The binder covers a mostly helical surface of a GntR-family regulatory protein from Streptomyces, where arginines and a lysine lie beside a tryptophan and a run of threonines. All structures here are models, and each statement about binding is a prediction drawn from them, not a measurement.

Target sequence: MVWRAYLVQVIEFAPDRPRWRQVADVIRQRIADGTYQPGTRVPSVVEMLEEFGIATTTGQKVHRGLRSEGLIYTESGMGSFVSRNAAEILKAAARSSDGS

Starting 86-residue minibinder: SQLEEIEATLTPVQRKFFRAYLEGNKELQERMDAGEKMSIEEQDKAIAEHLEKFREEEGAEELERTAKYFREEVGMDMDEDVKYVQ

This is the structural model for those sequences.
């Protein structure tokens, strides 16, 4: 089909986990390691379709999930951006669940 | 658009599911853009509400089969949403 031929599989998805969660994991890692700096744009839904081969509705779910975690915020008409304290959120969450 | 291209390839039953799912996504996005704070579970349940009519009319087996088609052939994840459809 057109979208399958257009979207060469970029990463190998585990078949037992939703693709949106796996893409969200990639985005979280890029925020944590500084690839995406606070205040800079995260990949748009179209860019995630191009990079990961996921439908735009699945990319929207990635954004909503990251937004619910506080890792990104959305500016109407401008896109989604890494929250200023995103790295701190990720570090605190990892330490709390681990070291408790 | 990608969504228009997808829709053009669908059977009537698949299109019914697709339109309900898109409407749910649009409404959810509007609620969150307006400032509503929602956990992932709450988001999944909100989408699931838009699929309840489909399940009522087409049955649970068709709901699961159609969601599987979209996941596997289109790359649209719906397993968590479909889990909450009543």
């Amino acid at each position: 089909m057109v979208w399958r031929a257009y979207l060469v599989q970029v990463i190998e998805f585990a078949p037992d986990r939703p693709r949106w969660r796996q893409v969200a994991d990639v985005i979280r890692q890029r925020i944590a390691d500084g690839t995406y700096q606070p205040g800079t744009r995260v990949p748009s839904v179209v860019e995630m379709l191009e990079e990961f081969g996921i439908a735009t509705t699945t990319g929207q779910k990635v954004h909503r999930g990251l937004r619910s975690e506080g890792l990104i915020y959305t500016e109407s008409g401008m896109g989604s951006f890494v929250s200023r304290n995103a790295a701190e959120i990720l570090k605190a969450a990892a330490r709390s669940s681990d070291g408790s | 658009s990608q969504l228009e291209e997808i829709e053009a390839t669908l059977t009537p039953v698949q299109r019914k599911f697709f339109r309900a799912y898109l409407e749910g996504n649009k409404e959810l996005q509007e609620r969150m853009d307006a400032g509503e704070k929602m956990s992932i579970e709450e988001q999944d349940k909100a989408i699931a509400e838009h699929l309840e009519k489909f399940r009522e009319e087409e049955g649970a087996e068709e709901l699961e089969r159609t969601a599987k088609y979209f996941r596997e052939e289109v790359g649209m994840d719906m397993d968590e949403d479909v889990k909450y459809v009543q």

Each round mutates the reference, the best design so far, which is initially the starting binder.

Round 1. For I40W with G75P, predicted binding is much lower. Binder Ile40, in helix 3, packs against target Trp20 and Gly65, while the backbone of binder Gly75 hydrogen-bonds to target Thr58. Proline may distort that loop, but the variant has no reliable pose and the two effects cannot be separated.

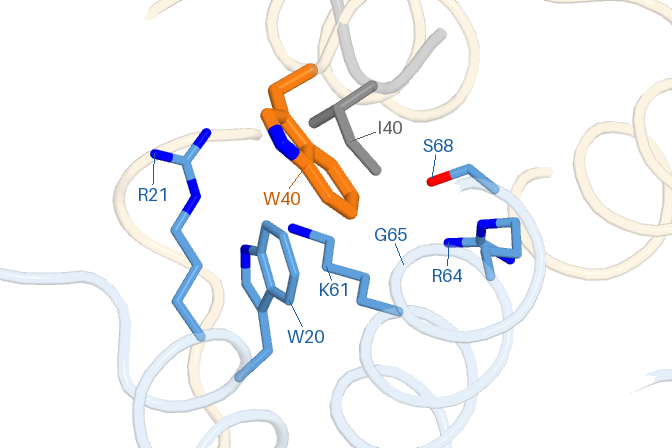
I40W near target Trp20, Lys61 and Gly65, with the old side chain gray, the new one orange and target residues blue. Each close-up shows one of several predicted models, with close polar atoms joined by dashes; some don't hold up in repeat predictions, and the text doesn't count them.

Round 2. For the Q43N/D81S variant, the computed strength of binding shrinks sharply. Binder Gln43 hydrogen-bonds to target Ser68, and binder Asp81 forms a salt bridge with target Lys61. Shorter reach and lost charge could each explain why no convincing complex forms.

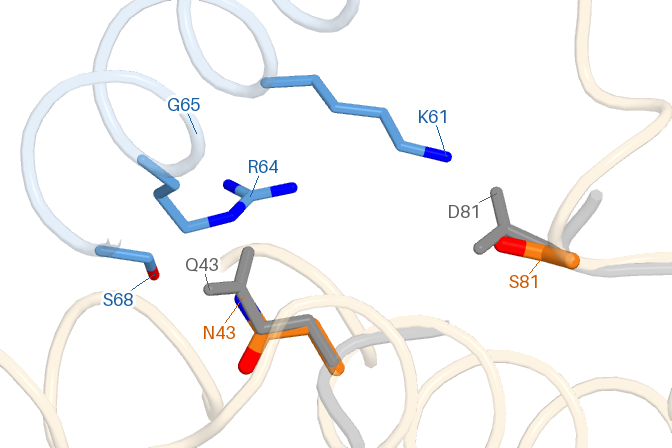
Q43N and D81S on the reference pose, near target Lys61 and Ser68.

Round 3. With L3N and D77Y, modeled binding comes out far weaker than for the reference. Binder Leu3 only grazes the target, whereas the loop residue Asp77 packs on target Pro18 and Arg19 and hydrogen-bonds to the backbone of Arg19 and Trp20. Tyrosine may be too bulky there, though the pose is uncertain.

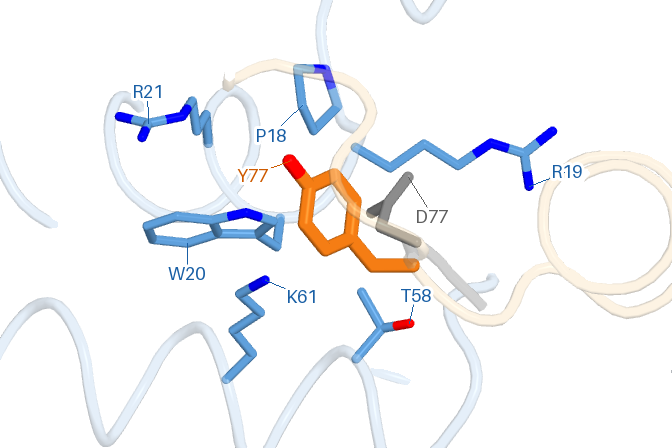
D77Y on the reference pose, near target Pro18, Arg19 and Trp20.

Round 4. The E5K/E80K variant is predicted to bind much worse. Binder Glu5 is peripheral, but Glu80, in helix 5, pairs with target Arg21 and Lys61 and hydrogen-bonds to Trp20. Lysine would turn attraction into repulsion, a plausible reason why the model cannot place the binder.

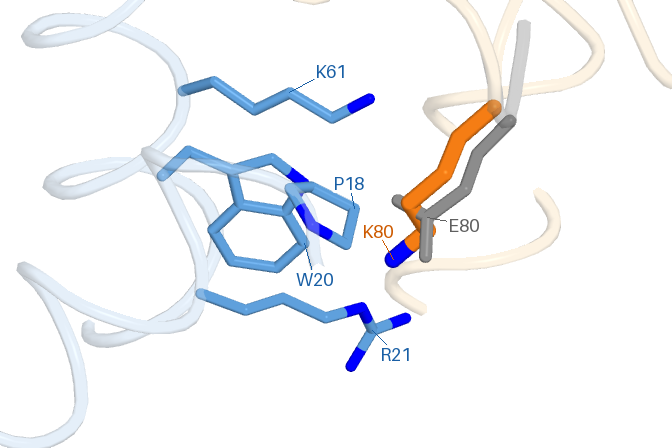
E80K on the reference pose, near target Trp20, Arg21 and Lys61.

Round 5. As for L28I with I40A, the binder ends up with far poorer predicted binding and no dependable pose. Binder Leu28, in helix 2, rests on target Arg64. Isoleucine preserves its size, whereas alanine at position 40 probably leaves a gap over target Trp20 and Gly65.

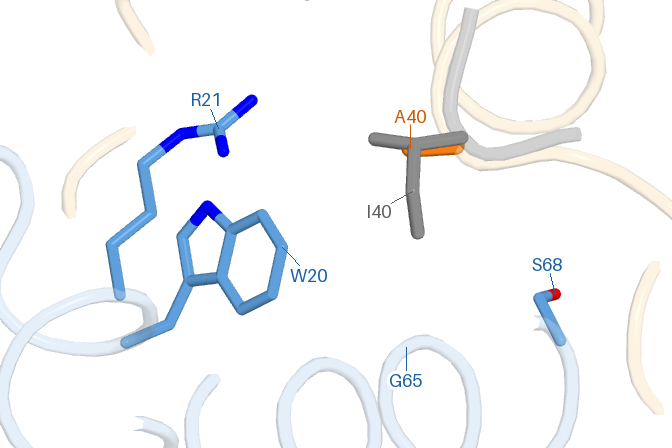
I40A on the reference pose, near target Trp20 and Gly65.

Round 6. Following M76Y and D77E, the modeled complex shows severely impaired binding. Binder Tyr76 keeps methionine's packing on target Ala55 and Thr57. Binder Glu77 gains a salt bridge to target Arg19 but loses the hydrogen bond to the Trp20 backbone. Links from binder Gln2 to the target Thr56 backbone and from binder Asp81 to target Lys61 also disappear, suggesting that the enlarged loop unsettles the wider interface.

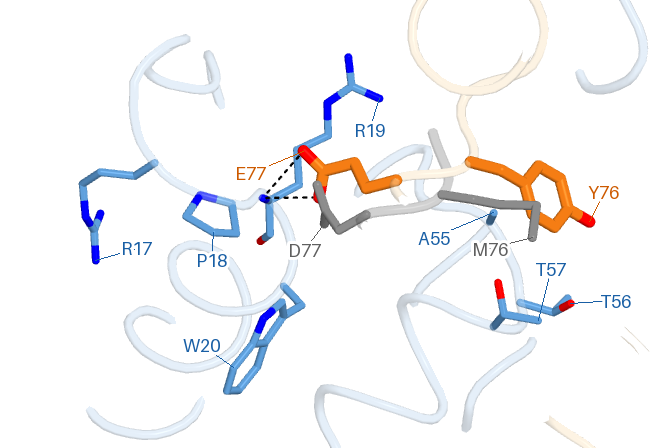
M76Y and D77E near target Arg19, Trp20, Ala55 and Thr57.

Round 7. For L28I with I40W, predicted binding is higher, and this variant becomes the reference. Binder Ile28 still rests on target Arg64. Binder Trp40 retains target Trp20 and Gly65, extends to Ala24, Lys61 and Glu69, and hydrogen-bonds to Glu69. Its broad ring seems to suit the space that a glycine leaves on the target helix. Elsewhere, binder Asn25 gains a hydrogen bond to target Gln60, while those to target Ser68 and from binder Glu80 to target Trp20 are lost.

Comparison with round 5 shows that tryptophan far outperforms alanine here in the models, although L28I may share the gain over the start. G75P now looks the likelier liability in round 1.

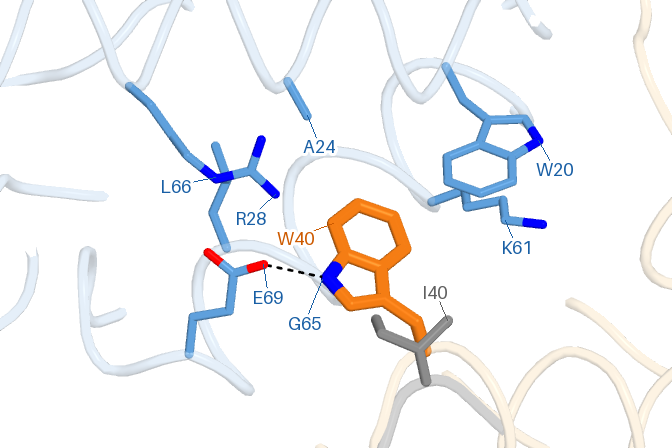
I40W among target Trp20, Ala24, Lys61, Gly65 and Glu69.

Round 8. For the R71D/D77L variant, the expected strength of binding falls steeply. Binder Asp71 forms a salt bridge with target Arg19, replacing a backbone hydrogen bond. Binder Leu77 packs on target Arg19, Trp20, Ile54 and Thr58, but gives up the backbone hydrogen bond and the salt bridge that aspartate makes with Arg19 in the reference. Binder positions 2, 3 and 25 also lose contacts, so the new packing apparently fails to compensate.

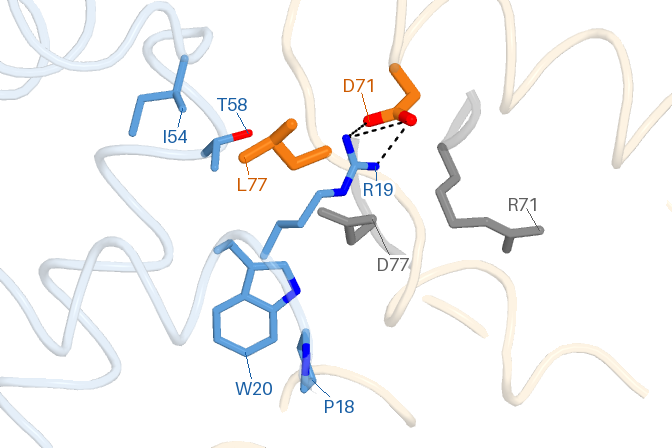
R71D and D77L near target Arg19, Trp20, Ile54 and Thr58.

Round 9. With N25D and G75P, computed binding comes out much weaker than for the reference, and the pose is unresolved. Binder Asn25 packs on target Thr57 and hydrogen-bonds to Gln60 and Arg64, and aspartate lacks its hydrogen-bond donor. Binder Gly75 now scarcely meets the target, so any harm from proline presumably involves loop shape.

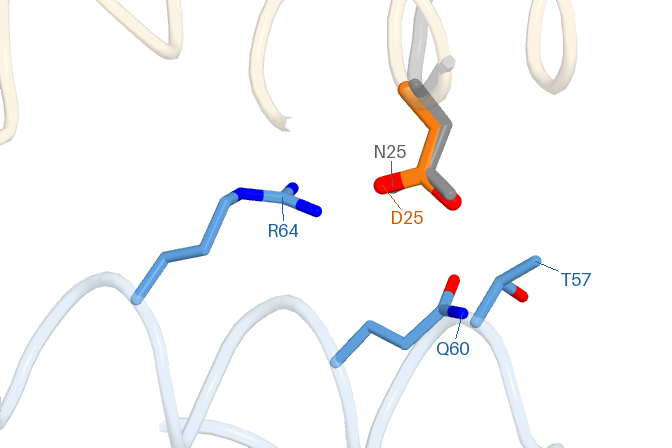
N25D on the reference pose, near target Thr57, Gln60 and Arg64.

Round 10. The L3T/N25I variant probably binds far worse, as the model finds no trustworthy pose. Threonine could weaken the packing of binder Leu3 on target Thr57, and isoleucine cannot make the side-chain hydrogen bonds of binder Asn25.

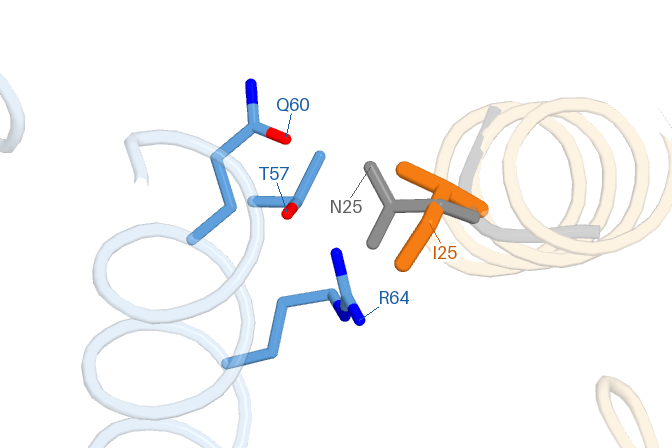
N25I on the reference pose, near target Thr57, Gln60 and Arg64.

Round 11. As for W40F with D77Y, the binder ends up binding much worse in the model, without a settled position. Phenylalanine lacks the ring NH with which binder Trp40 can bond to target Glu69. Tyrosine also removes the charge facing target Arg19, so either mutation could be responsible.

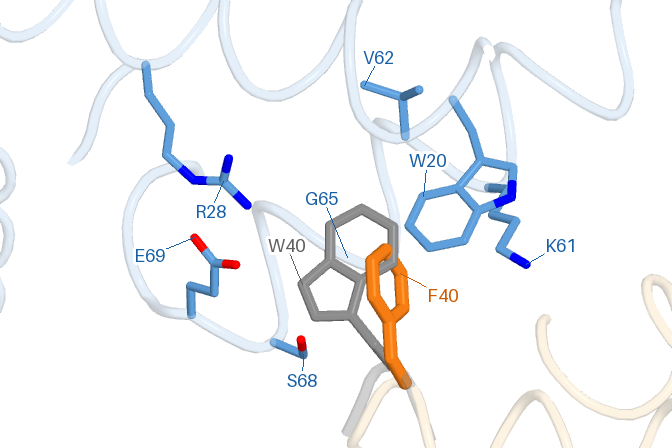
W40F on the reference pose, near target Trp20, Gly65 and Glu69.

Round 12. Following Q2N and L3E, the complex shows improved predicted binding, and both mutations enter the reference. In helix 1, binder Asn2 keeps the contact with target Leu49 and the hydrogen bond to the Thr56 backbone. It trades packing on target Ala55 for Thr56 and adds a second hydrogen bond to that threonine. Binder Glu3 packs on target Thr57, as leucine does. The shorter amide may fit this polar edge better, and the added acid may suit the basic surface, but neither is tested alone.

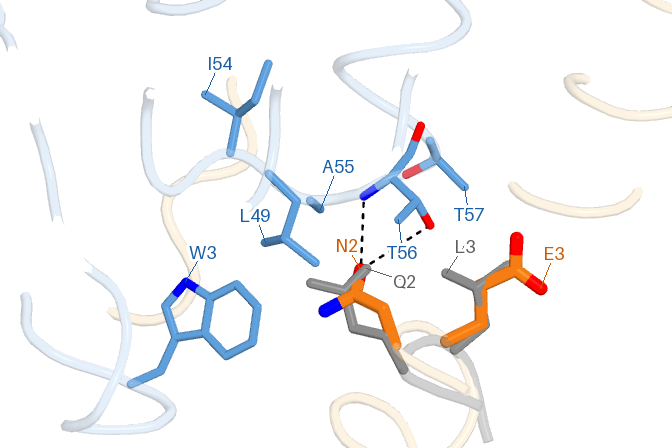
Q2N and L3E near target Leu49, Ala55, Thr56 and Thr57.

Round 13. For D33L with A60P, modeled binding is far lower, with no credible pose. Leucine removes the salt bridge from binder Asp33 to target Arg67. Binder Ala60 makes no lasting target contact, but proline could disrupt helix 4.

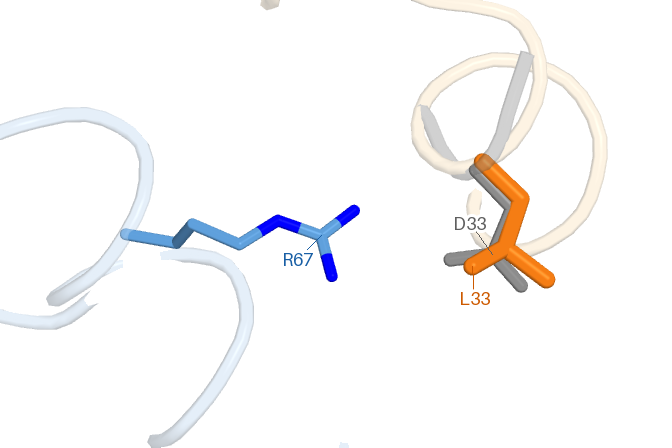
D33L on the reference pose, near target Arg67.

Round 14. For the M38L/D44N variant, the predicted strength of binding drops greatly. Binder Met38, in a loop, only brushes target Ser68, while binder Asp44, in helix 3, pairs with target Lys61. Neutralizing that acid seems the likelier cause, though no firm pose is available to confirm it.

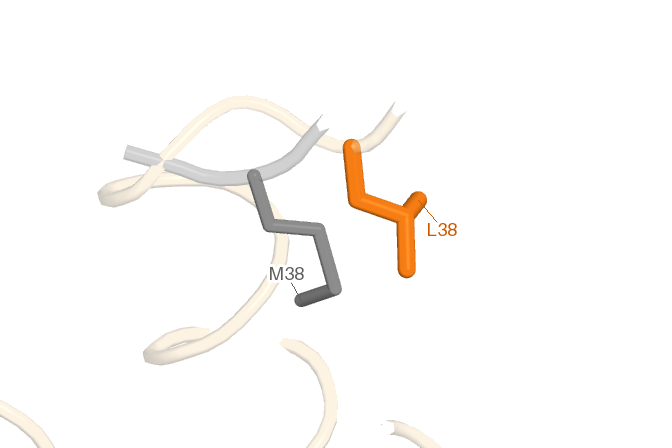
M38L, with no target residue close enough to be drawn.

Round 15. With D44N and E73P, binding is expected to be much weaker than for the reference. The charge facing target Lys61 is again removed, and proline may break helix 4 at binder Glu73, which has no stable target contact. The binder's placement is again unclear.

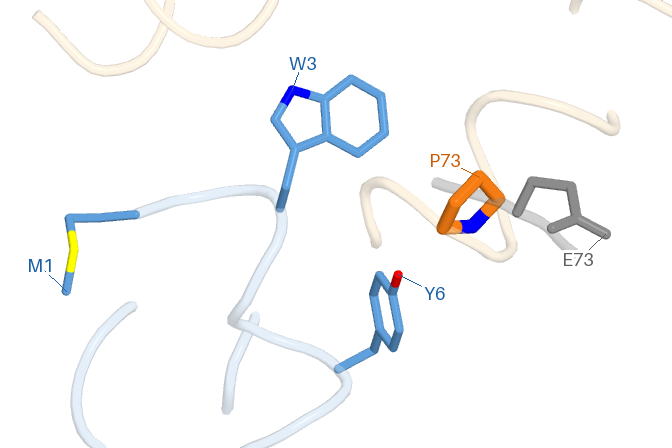
E73P near target Met1, Trp3 and Tyr6.

Round 16. The N25D/V74I variant is computed to bind far worse and lacks a well-defined pose. Binder Val74 has no persistent partner on the target, and its mutation is conservative. Together with round 9, this suggests that binder position 25 needs its amide, despite the nearby positive charge of target Arg64.

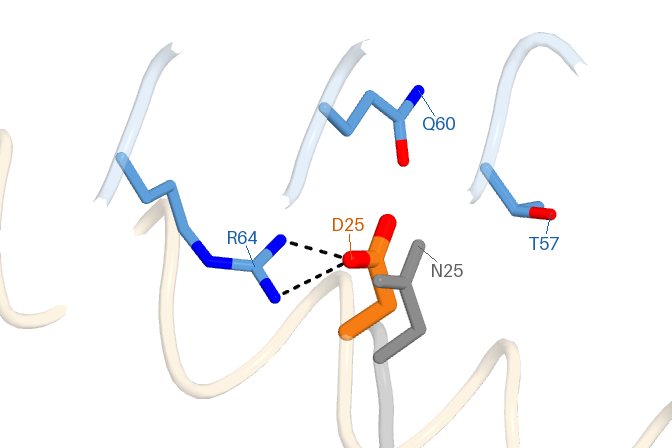
N25D near target Thr57, Gln60 and Arg64.

Round 17. As for E72D with E73L, the binder ends up with much poorer predicted binding and an uncertain pose. Neither of these helix 4 glutamates touches the target consistently, so the contacts do not explain the loss.

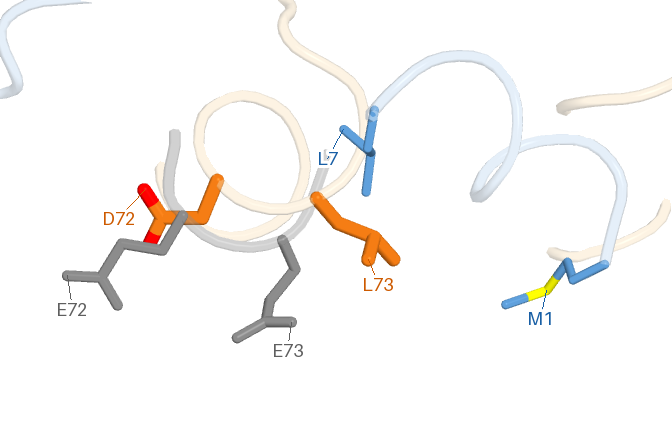
E72D and E73L near target Met1 and Leu7.

Round 18. Following Q29D and V74W, the complex shows greatly impaired computed binding, and no pose is secure. Binder Gln29 packs on and hydrogen-bonds to target Arg64, which a shorter aspartate may not reach. Tryptophan could also crowd the end of helix 4.

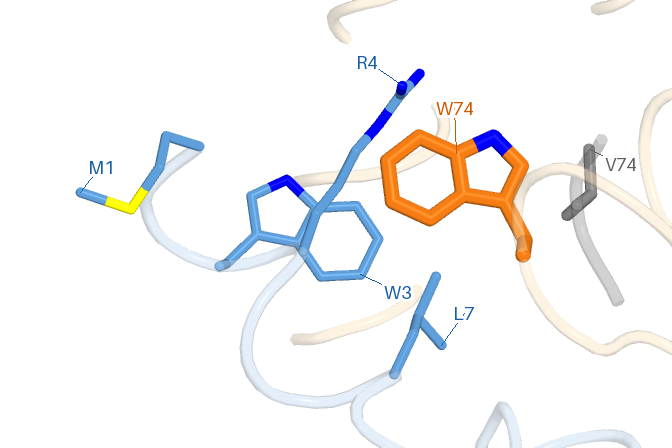
V74W near target Met1, Trp3, Arg4 and Leu7.

The best design is that of round 12, carrying Q2N, L3E, L28I and I40W. Its interface is modeled with confidence, and its predicted binding is far better than that of the start.

Final sequence: SNEEEIEATLTPVQRKFFRAYLEGNKEIQERMDAGEKMSWEEQDKAIAEHLEKFREEEGAEELERTAKYFREEVGMDMDEDVKYVQ

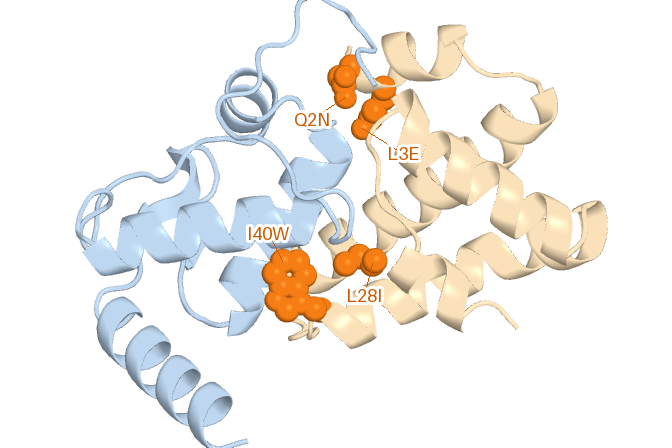
The final complex, with the target pale blue, the binder pale orange and side chains that differ from the start as orange spheres.

Because the mutations come in pairs, preferences at single positions remain inferences. The predictions favor tryptophan at binder position 40, spanning target Trp20 and Gly65 and bonding to Glu69. Around it they favor acids at binder positions 33, 44, 77 and 80, facing target Arg67, Lys61, Arg19 and Arg21 respectively, with position 77 kept as a short aspartate. Target Arg64 is best met by amides at binder positions 25 and 29 and nonpolar side chains at 28 and 32. The target's Thr56 and Thr57 suit asparagine and glutamate at binder positions 2 and 3. The predictions argue against neutralizing or reversing the interface acids, shrinking position 40, enlarging positions 76 and 77, and placing proline in helix 4 or the loop that follows it.